The surface this minibinder covers is a patchwork of strands and an adjoining loop, where exposed hydrophobic side chains lie among polar groups available for hydrogen bonding. It belongs to a DNA-directed RNA polymerase from Pleistophoridae, and the sequence used may represent just one domain. All structures and binding effects described here were computed, not measured.

Target sequence: MFRTILIEDNISILPTSKDHLTSLYMATNKKYTNRIIPNEGIGIRVKEIKKINGKELVEGCYIIYLEFILITYKLFKDEIVEATIIKQDENGIYLMHSIVNTIHVKILFPGTVKKYFVMKDSPEKHMCWCWTYKNDNFYFKNGQFVRCKIVHVSYTPFLVEARMDDNGLGPKEWW

Starting binder, 64 residues: MSELVEKFMKLRKEALGLNKGEEEKTKKIIKEAEDLVKNSKDKGLAKGLFKNLKSAVKEFDKFQ

Predicted starting complex, target first:
Amino acid sequence: MFRTILIEDNISILPTSKDHLTSLYMATNKKYTNRIIPNEGIGIRVKEIKKINGKELVEGCYIIYLEFILITYKLFKDEIVEATIIKQDENGIYLMHSIVNTIHVKILFPGTVKKYFVMKDSPEKHMCWCWTYKNDNFYFKNGQFVRCKIVHVSYTPFLVEARMDDNGLGPKEWW
Amino acid sequence: MSELVEKFMKLRKEALGLNKGEEEKTKKIIKEAEDLVKNSKDKGLAKGLFKNLKSAVKEFDKFQ
């Protein structure tokens, strides 16, 4: 879910810039874009610099004290989201969310088992998860677009866990 | 992380850096993503990642 938050911080810029405001937006975005903001999610971009509270010259740089609005994206427990399967291993299925990079799914439909395959041009076994239901095999495949339910979001370290174990969850093509 | 995933994450970052009303820049990003799908060896993964990108752009546009 996209959100806005107000941040107070200090940002360093070079005094030789022709456009200090543009440099300030660029430097603030560099610090916050694609960064994990504890309990607020992932930084998307600076929306607006609201206020300049002060400026200092320190060791050849301007240190700008500012207040700004940051756009963030946050996942919430029990939220149903869409994502793409990018990897599978013994520990579960790994998804790429549209905004958040990785979601780990350990909880799958009852009757989901690991299947191992040997590829012609590789000595290594390849693995995928397979839901067996009423004598049919439904394979999880990299690239499938899925629905999952958020179980847990931690920020120390940043980890997102979800489940695909109920009606309407898992690969959208199954429903 | 595969090279394909990294390319789509870069395009997403660019798209989410745009303001409302920069639709032409967004269209160029979507076109570049379409070319990635067309040229990819892994069509399944590329199509999935393209759906992710379109979903992100749509949700962000609605938010703005």

The binder engaged mainly through helices 1 and 3. Its Phe60 and Phe63 lay against the target's Phe2 and Ile71, while its Arg12 and Asn52 made hydrogen bonds in and around the target's loop from His97 to Thr102. A script chose the replacements, and each design was built from and compared with the best so far, called the parent.

The first design, N52Y/A56L/Q64A, came out far behind in the prediction. In helix 3, Asn52 had hydrogen-bonded to the target's Thr84 and Met96 backbone. Tyrosine gave up those bonds and rested against the target's Glu82, Ala83, Ser98 and Phe145. A turn away, Leu56 extended beyond the target's Ser98 to Phe2 and Ile99, while the terminal Ala64 lost glutamine's bond to target Arg45. Extra packing apparently could not repay the lost bonds, though no single replacement can be blamed.

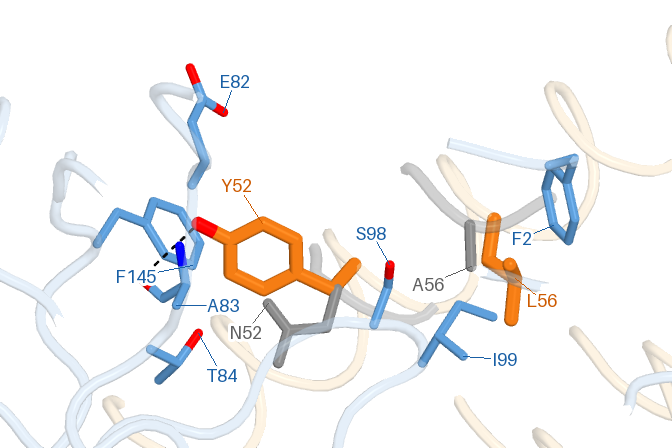
N52Y and A56L, with old side chains in gray, new ones in orange and target residues, including Thr84, Ser98 and Phe145, in blue. Throughout, dashed lines are the polar contacts of just the one model drawn; a bond that most other predictions lack is treated as absent in the text.

L18I left predicted affinity about the same. Leucine and isoleucine both only grazed the target's Arg45 from this binder loop position, so the change in branching had little to act on.

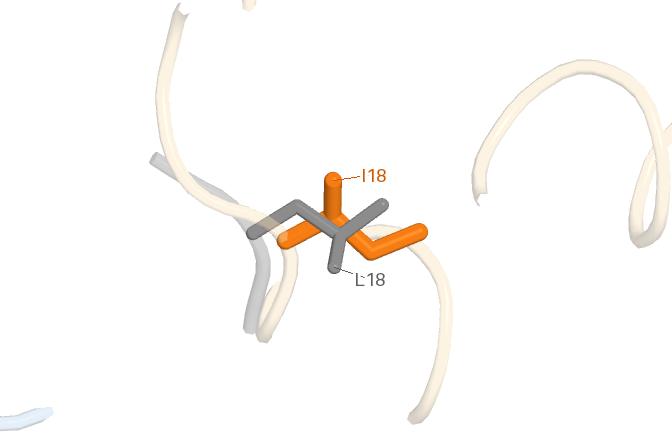
L18I, with no target residue near enough to be drawn.

L16Y/F60L/Q64D came out level with the parent in the prediction. In helix 1, Tyr16 kept leucine's contact with the target's Ile44, added Ile99 and bonded to the Ser98 backbone. The binder's Leu60 retained phenylalanine's hydrophobic partners, and its Asp64 formed salt bridges with the target's Arg45 and Lys47. Elsewhere, binder Asn19 traded target Arg45 for Asn29, and binder Gly48 lost its backbone bond to target Thr84, so gains and losses may have cancelled.

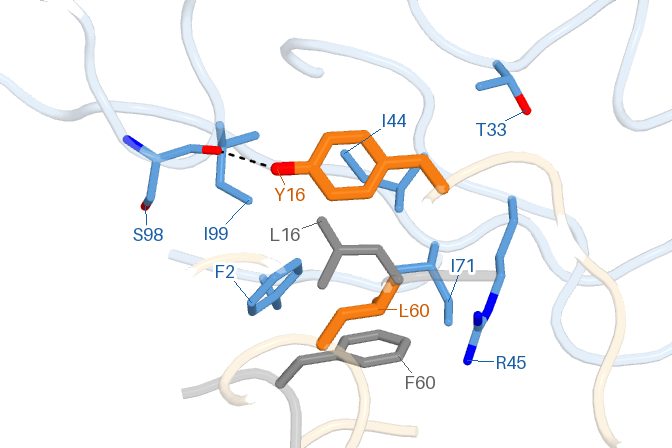
F60L and L16Y among target residues including Phe2, Ile44, Ile71 and Ser98.

L16D/L49F/F63I was expected to reduce affinity sharply. The binder's Leu16 had touched the target's Ile44, its Leu49 the target's Met96, and its Phe63 the target's Phe2, Arg3 and Ile71. The new complex could not be modelled reliably. A charge facing a hydrophobic patch is a plausible problem, but so is reshaping the other two side chains.

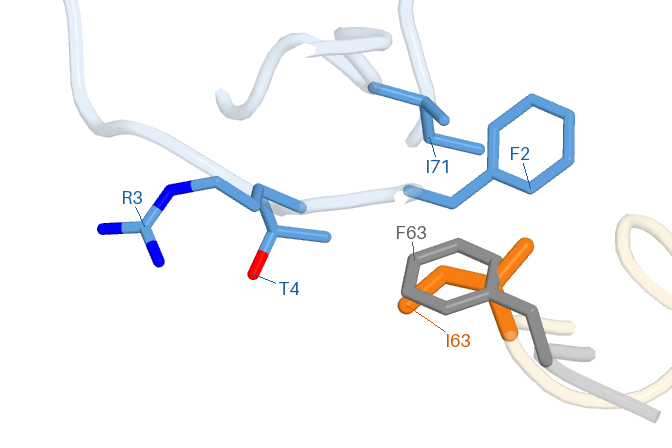
F63I beside the target's Phe2, Arg3, Thr4 and Ile71.

With L18W/K51M/E59N, the design fell behind in the prediction. Trp18 stayed at the fringe of the interface, and Met51 leaned on the target's Phe145 as lysine had. In helix 3, the shorter Asn59 lost most of glutamate's contact with the target's Phe2 and Tyr73, and binder Leu49 also slipped off target Met96. Thinner packing along this helix may explain the decline.

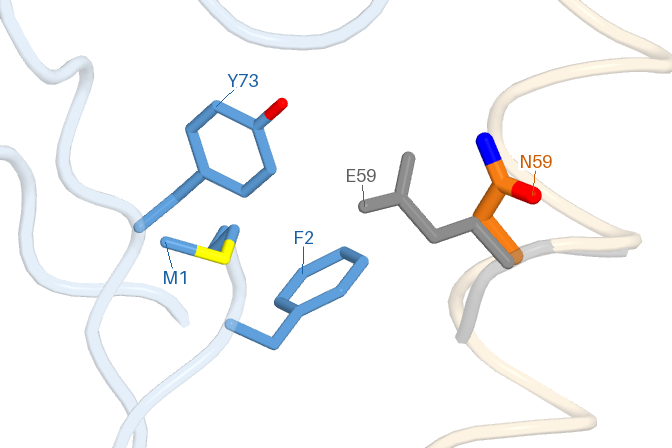
E59N near the target's Met1, Phe2 and Tyr73.

Q64M made no real difference to expected affinity. The binder's last residue lost its hydrogen bond to the target's Arg45, with methionine only brushing that arginine and Ile71. The backbone of binder Leu18 picked up a bond to the same arginine, perhaps compensating.

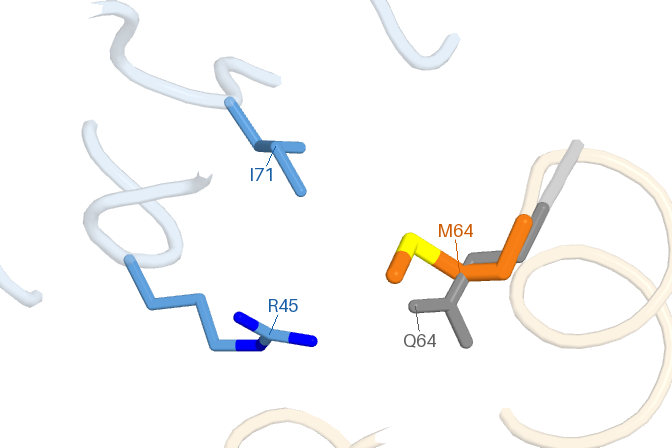
Q64M with the target's Arg45 and Ile71.

For G44A, the prediction was essentially unchanged. This helix 3 glycine had skimmed the target's Gly143, and a methyl group added only a faint contact with neighboring Asn142.

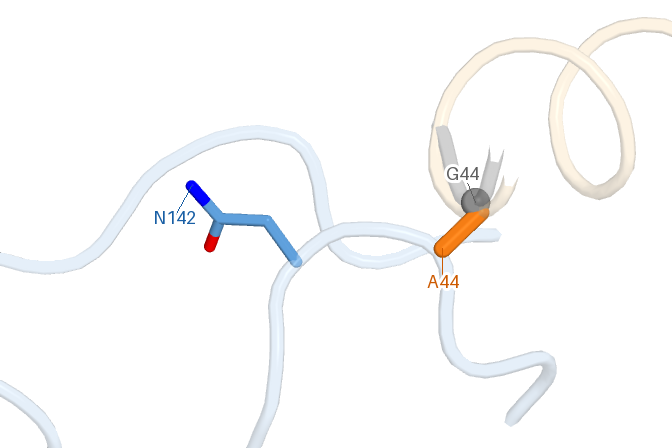
G44A next to the target's Asn142.

G48A, the same replacement one turn along, was expected to reduce affinity. Alanine gained contact with the target's Gly143 and Phe145 but lost glycine's backbone hydrogen bond to Thr84, and binder Leu45 came away from target Ile86. The helix probably approaches so closely here that even a methyl group displaces it.

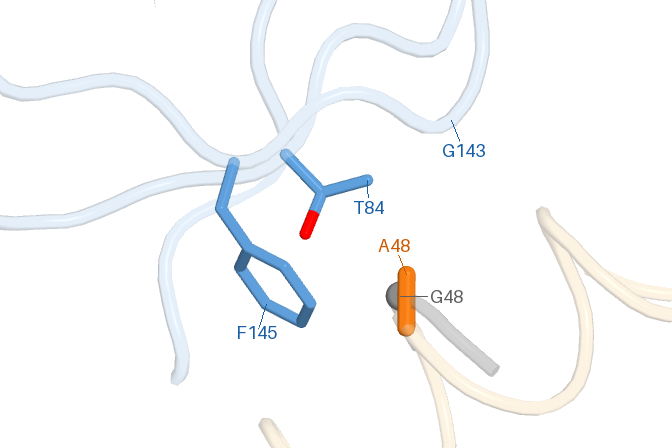
G48A facing the target's Thr84, Gly143 and Phe145.

G44S roughly tied with the parent in the prediction. Serine made a hydrogen bond to the backbone of the target's Asn142, where glycine had offered almost no contact. At an interface edge, such a bond may be worth little more than the bond to water it displaces.

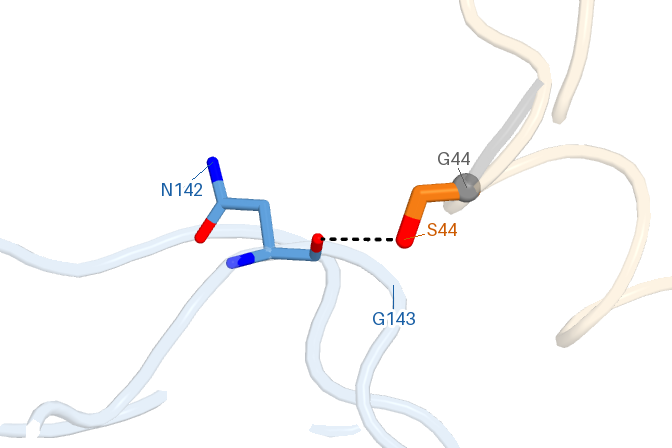
G44S alongside the target's Asn142 and Gly143.

Predicted affinity held steady with L45M/E59V/Q64D. Met45 kept leucine's contact with the target's Ile86 and exchanged Gly143 for Asn142. Val59 stayed on the target's Phe2 and exchanged Tyr73 for Ile99, which binder Arg12 let go. Asp64 lost glutamine's bond to target Arg45 and found no lasting partner, suggesting that its earlier salt bridges depended on the accompanying replacements.

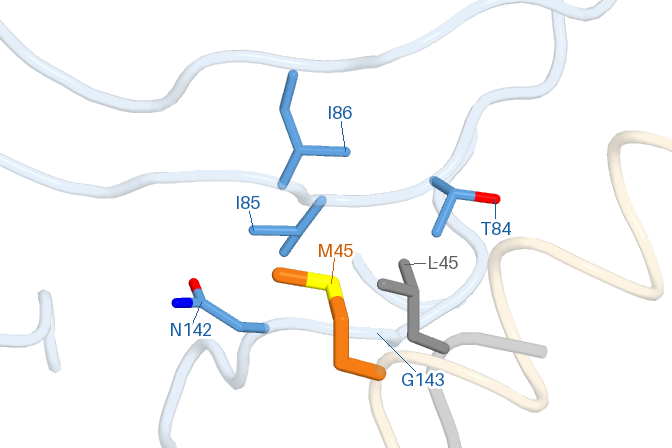
L45M among target residues including Ile86, Asn142 and Gly143.

G17A/L18M/G44A came out neither ahead nor behind in the prediction. Before and after, binder positions 17 and 18 only just reached the target's Arg45, and position 44 hovered near the target's Gly143.

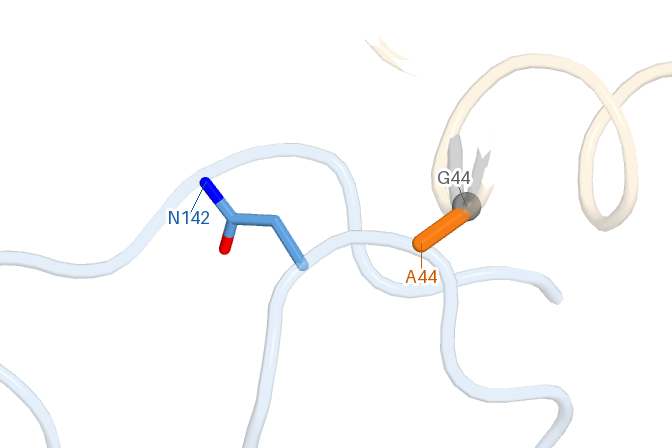
G44A and the target's Asn142.

N19Y was expected to enhance affinity, and this design became the parent. From the loop after helix 1, asparagine had hydrogen-bonded to the target's Arg45. Tyrosine instead lay against the target's Tyr25 and Arg45 and bonded to its Asn29 and Val46 backbone. A broad ring with a polar tip seems well suited to this mixed surface. The binder also gained a bond from its Leu18 backbone to target Arg45 and a contact between its Phe63 and target Thr4.

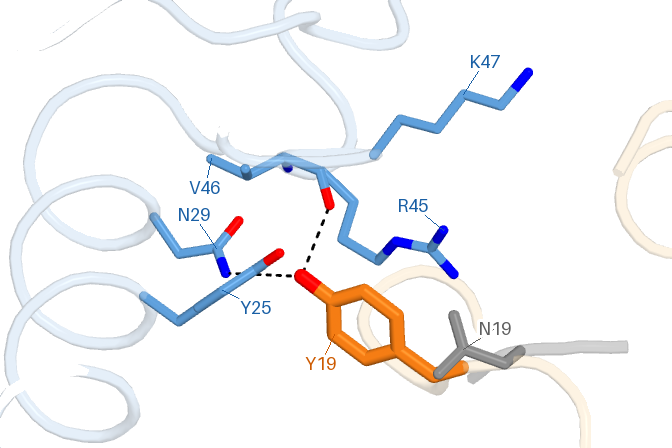
N19Y with the target's Tyr25, Asn29, Arg45, Val46 and Lys47.

Built on that parent, G17W/L18Y/L49G came out far behind in the prediction. Trp17 reached the target's Asn29 and made a backbone bond to Arg45, while binder position 18 lost its own. Meanwhile, binder Tyr19 lost its hold on the target's Tyr25 and Asn29, and glycine at position 49 removed leucine's packing against target Met96. Crowding around Tyr19, a gap under helix 3, or both could be responsible.

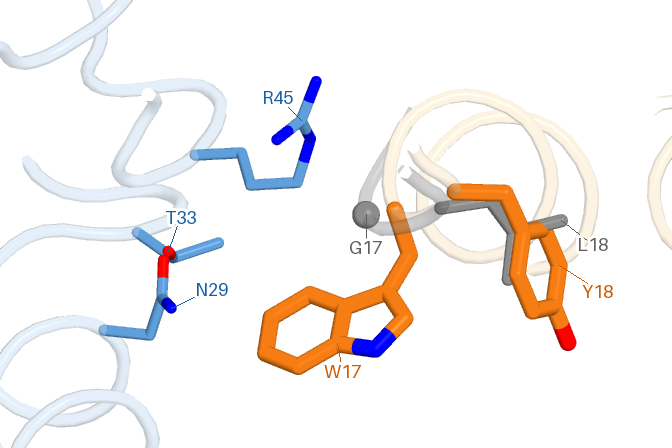
G17W and L18Y near the target's Asn29, Thr33 and Arg45.

K13Q had little effect on predicted affinity. In helix 1, lysine had rested on the target's Thr33, whereas glutamine made only glancing contact with Thr33 and Asn34. The lysine contact apparently contributed little.

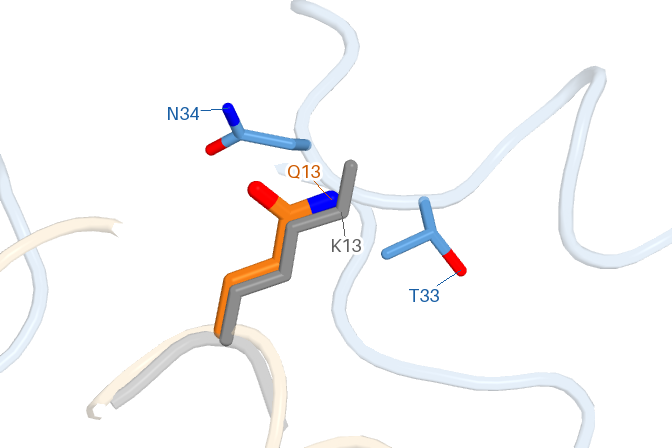
K13Q beside the target's Thr33 and Asn34.

G17A finished about even with the parent in the prediction. At the end of helix 1, alanine scarcely reached the target's Arg45, just like glycine. Binder Leu45 lost contact with target Gly143 at no evident cost.

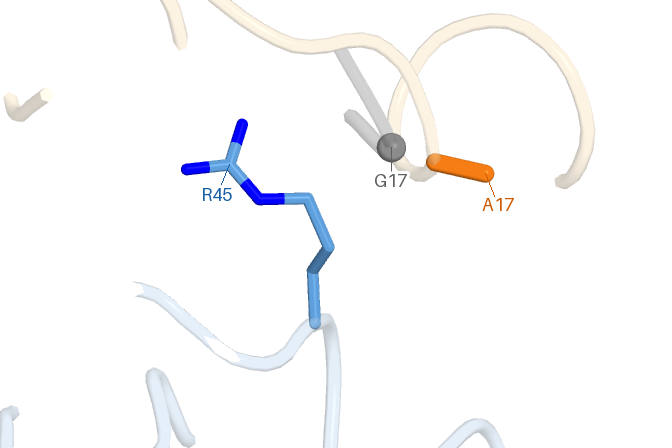
G17A near the target's Arg45.

L16K/G48F/S55N was expected to reduce affinity greatly, and no dependable bound arrangement emerged. In the parent, Leu16 had nestled against the target's Ile44 and Ile99, Gly48 had bonded to target Thr84, and Ser55 had lightly touched target Ser98. A charge at position 16 and bulk at position 48 both echo earlier setbacks, although their effects cannot be separated here.

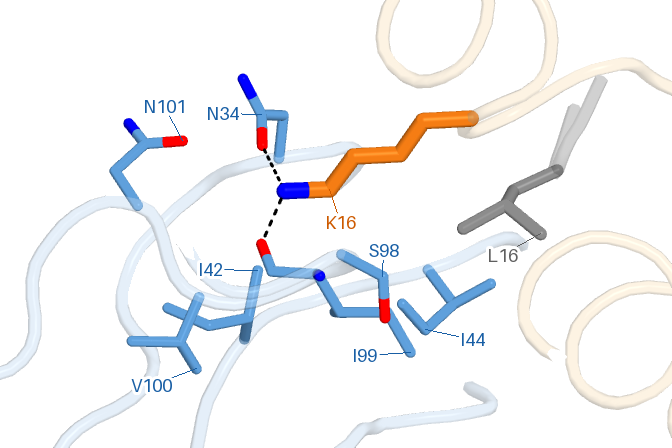
L16K among target residues including Ile42, Ile44 and Ile99.

E6K/M9I/K13Q came out ahead in the prediction, and all three helix 1 replacements were carried forward. Position 6 had no stable target contact before or after. Ile9 kept methionine's partners, the target's Met96 and Asn101, while Gln13 settled against the target's Asn34 instead of Thr33. Binder Arg12 lost its bond to the target's His97 backbone. These contacts do not readily explain the gain. Since K13Q alone had been neutral, the other replacements or the combination presumably mattered.

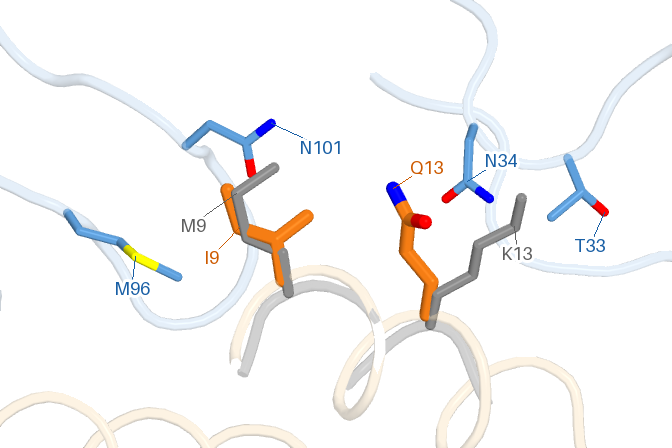
M9I and K13Q with the target's Thr33, Asn34, Met96 and Asn101.

Against this new parent, I9F fell behind in the prediction. Phenylalanine still touched the target's Met96 and Asn101, and binder Arg12 and Leu16 gained contacts with the target's loop, but binder Gln13 left target Asn34. The ring may fit less comfortably than either aliphatic side chain, though the contacts alone do not settle it.

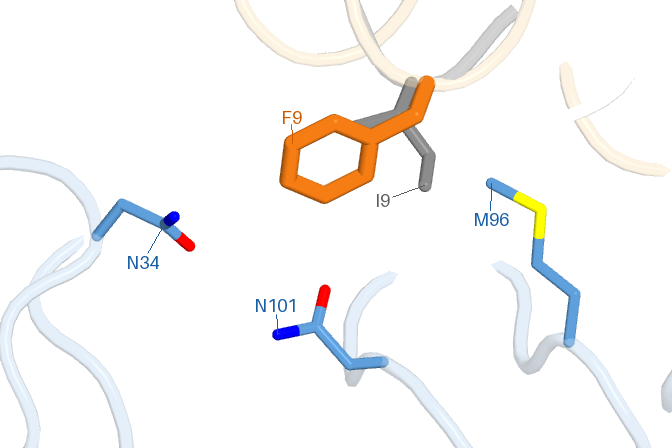
I9F facing the target's Asn34, Met96 and Asn101.

L18N left expected affinity about where it was. This binder loop residue bonded to the target's Arg45 through its backbone, which asparagine could do as well as leucine.

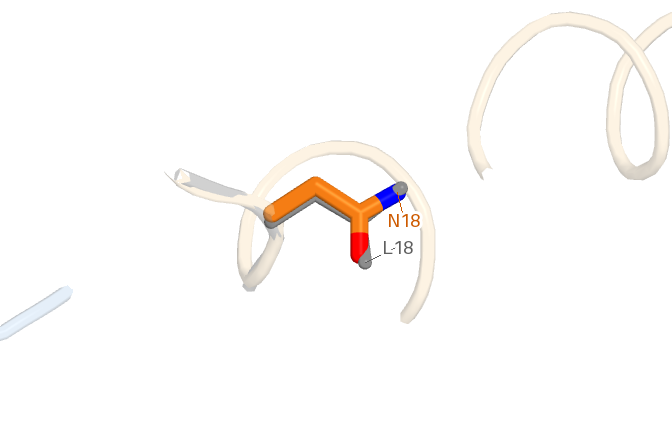
L18N, with no target residue close enough to appear.

The best design overall was therefore E6K/M9I/K13Q/N19Y, which came out far ahead of the start in the prediction and had a confidently modelled interface.

Final sequence: MSELVKKFIKLRQEALGLYKGEEEKTKKIIKEAEDLVKNSKDKGLAKGLFKNLKSAVKEFDKFQ

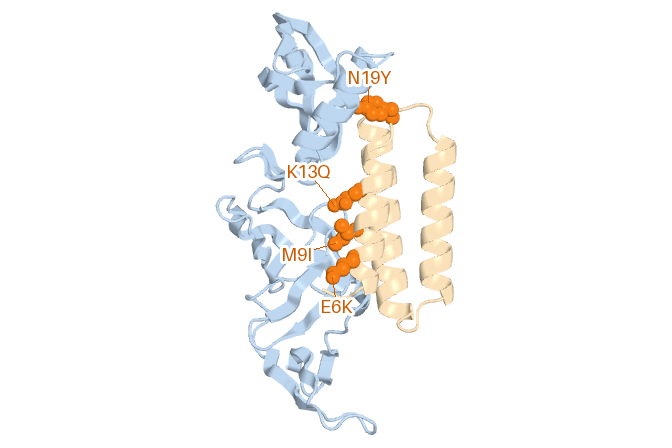
The whole final complex, with the target in pale blue, the binder in pale orange and side chains that differ from the start as orange spheres.

For this target, the predictions most clearly favor tyrosine at binder position 19, where it combines packing on the target's Tyr25 and Arg45 with hydrogen bonds to Asn29 and Val46. In helix 1, they favor an aliphatic residue over phenylalanine at position 9, with Ile9 best supported alongside Lys6 and Gln13. Position 16 appears to need an uncharged, largely hydrophobic side chain against target Ile44. The binder's Arg12, never replaced, supplies hydrogen bonds to the target's loop.

Along helix 3, the favored pattern is Gly48 for close approach to target Thr84, Leu49 against target Met96, Asn52 for hydrogen bonding, and large hydrophobic residues at 60 and 63 over the target's Phe2 and Ile71. Of these, only Gly48 was tested alone. Binder positions 18, 44 and 64 tolerated several side chains without predicted benefit. The predictions argue against enlarging Gly48 and, more tentatively because the replacements came in groups, against charge at 16, glycine or phenylalanine at 49, a bulky ring at 52, and large side chains crowding Tyr19.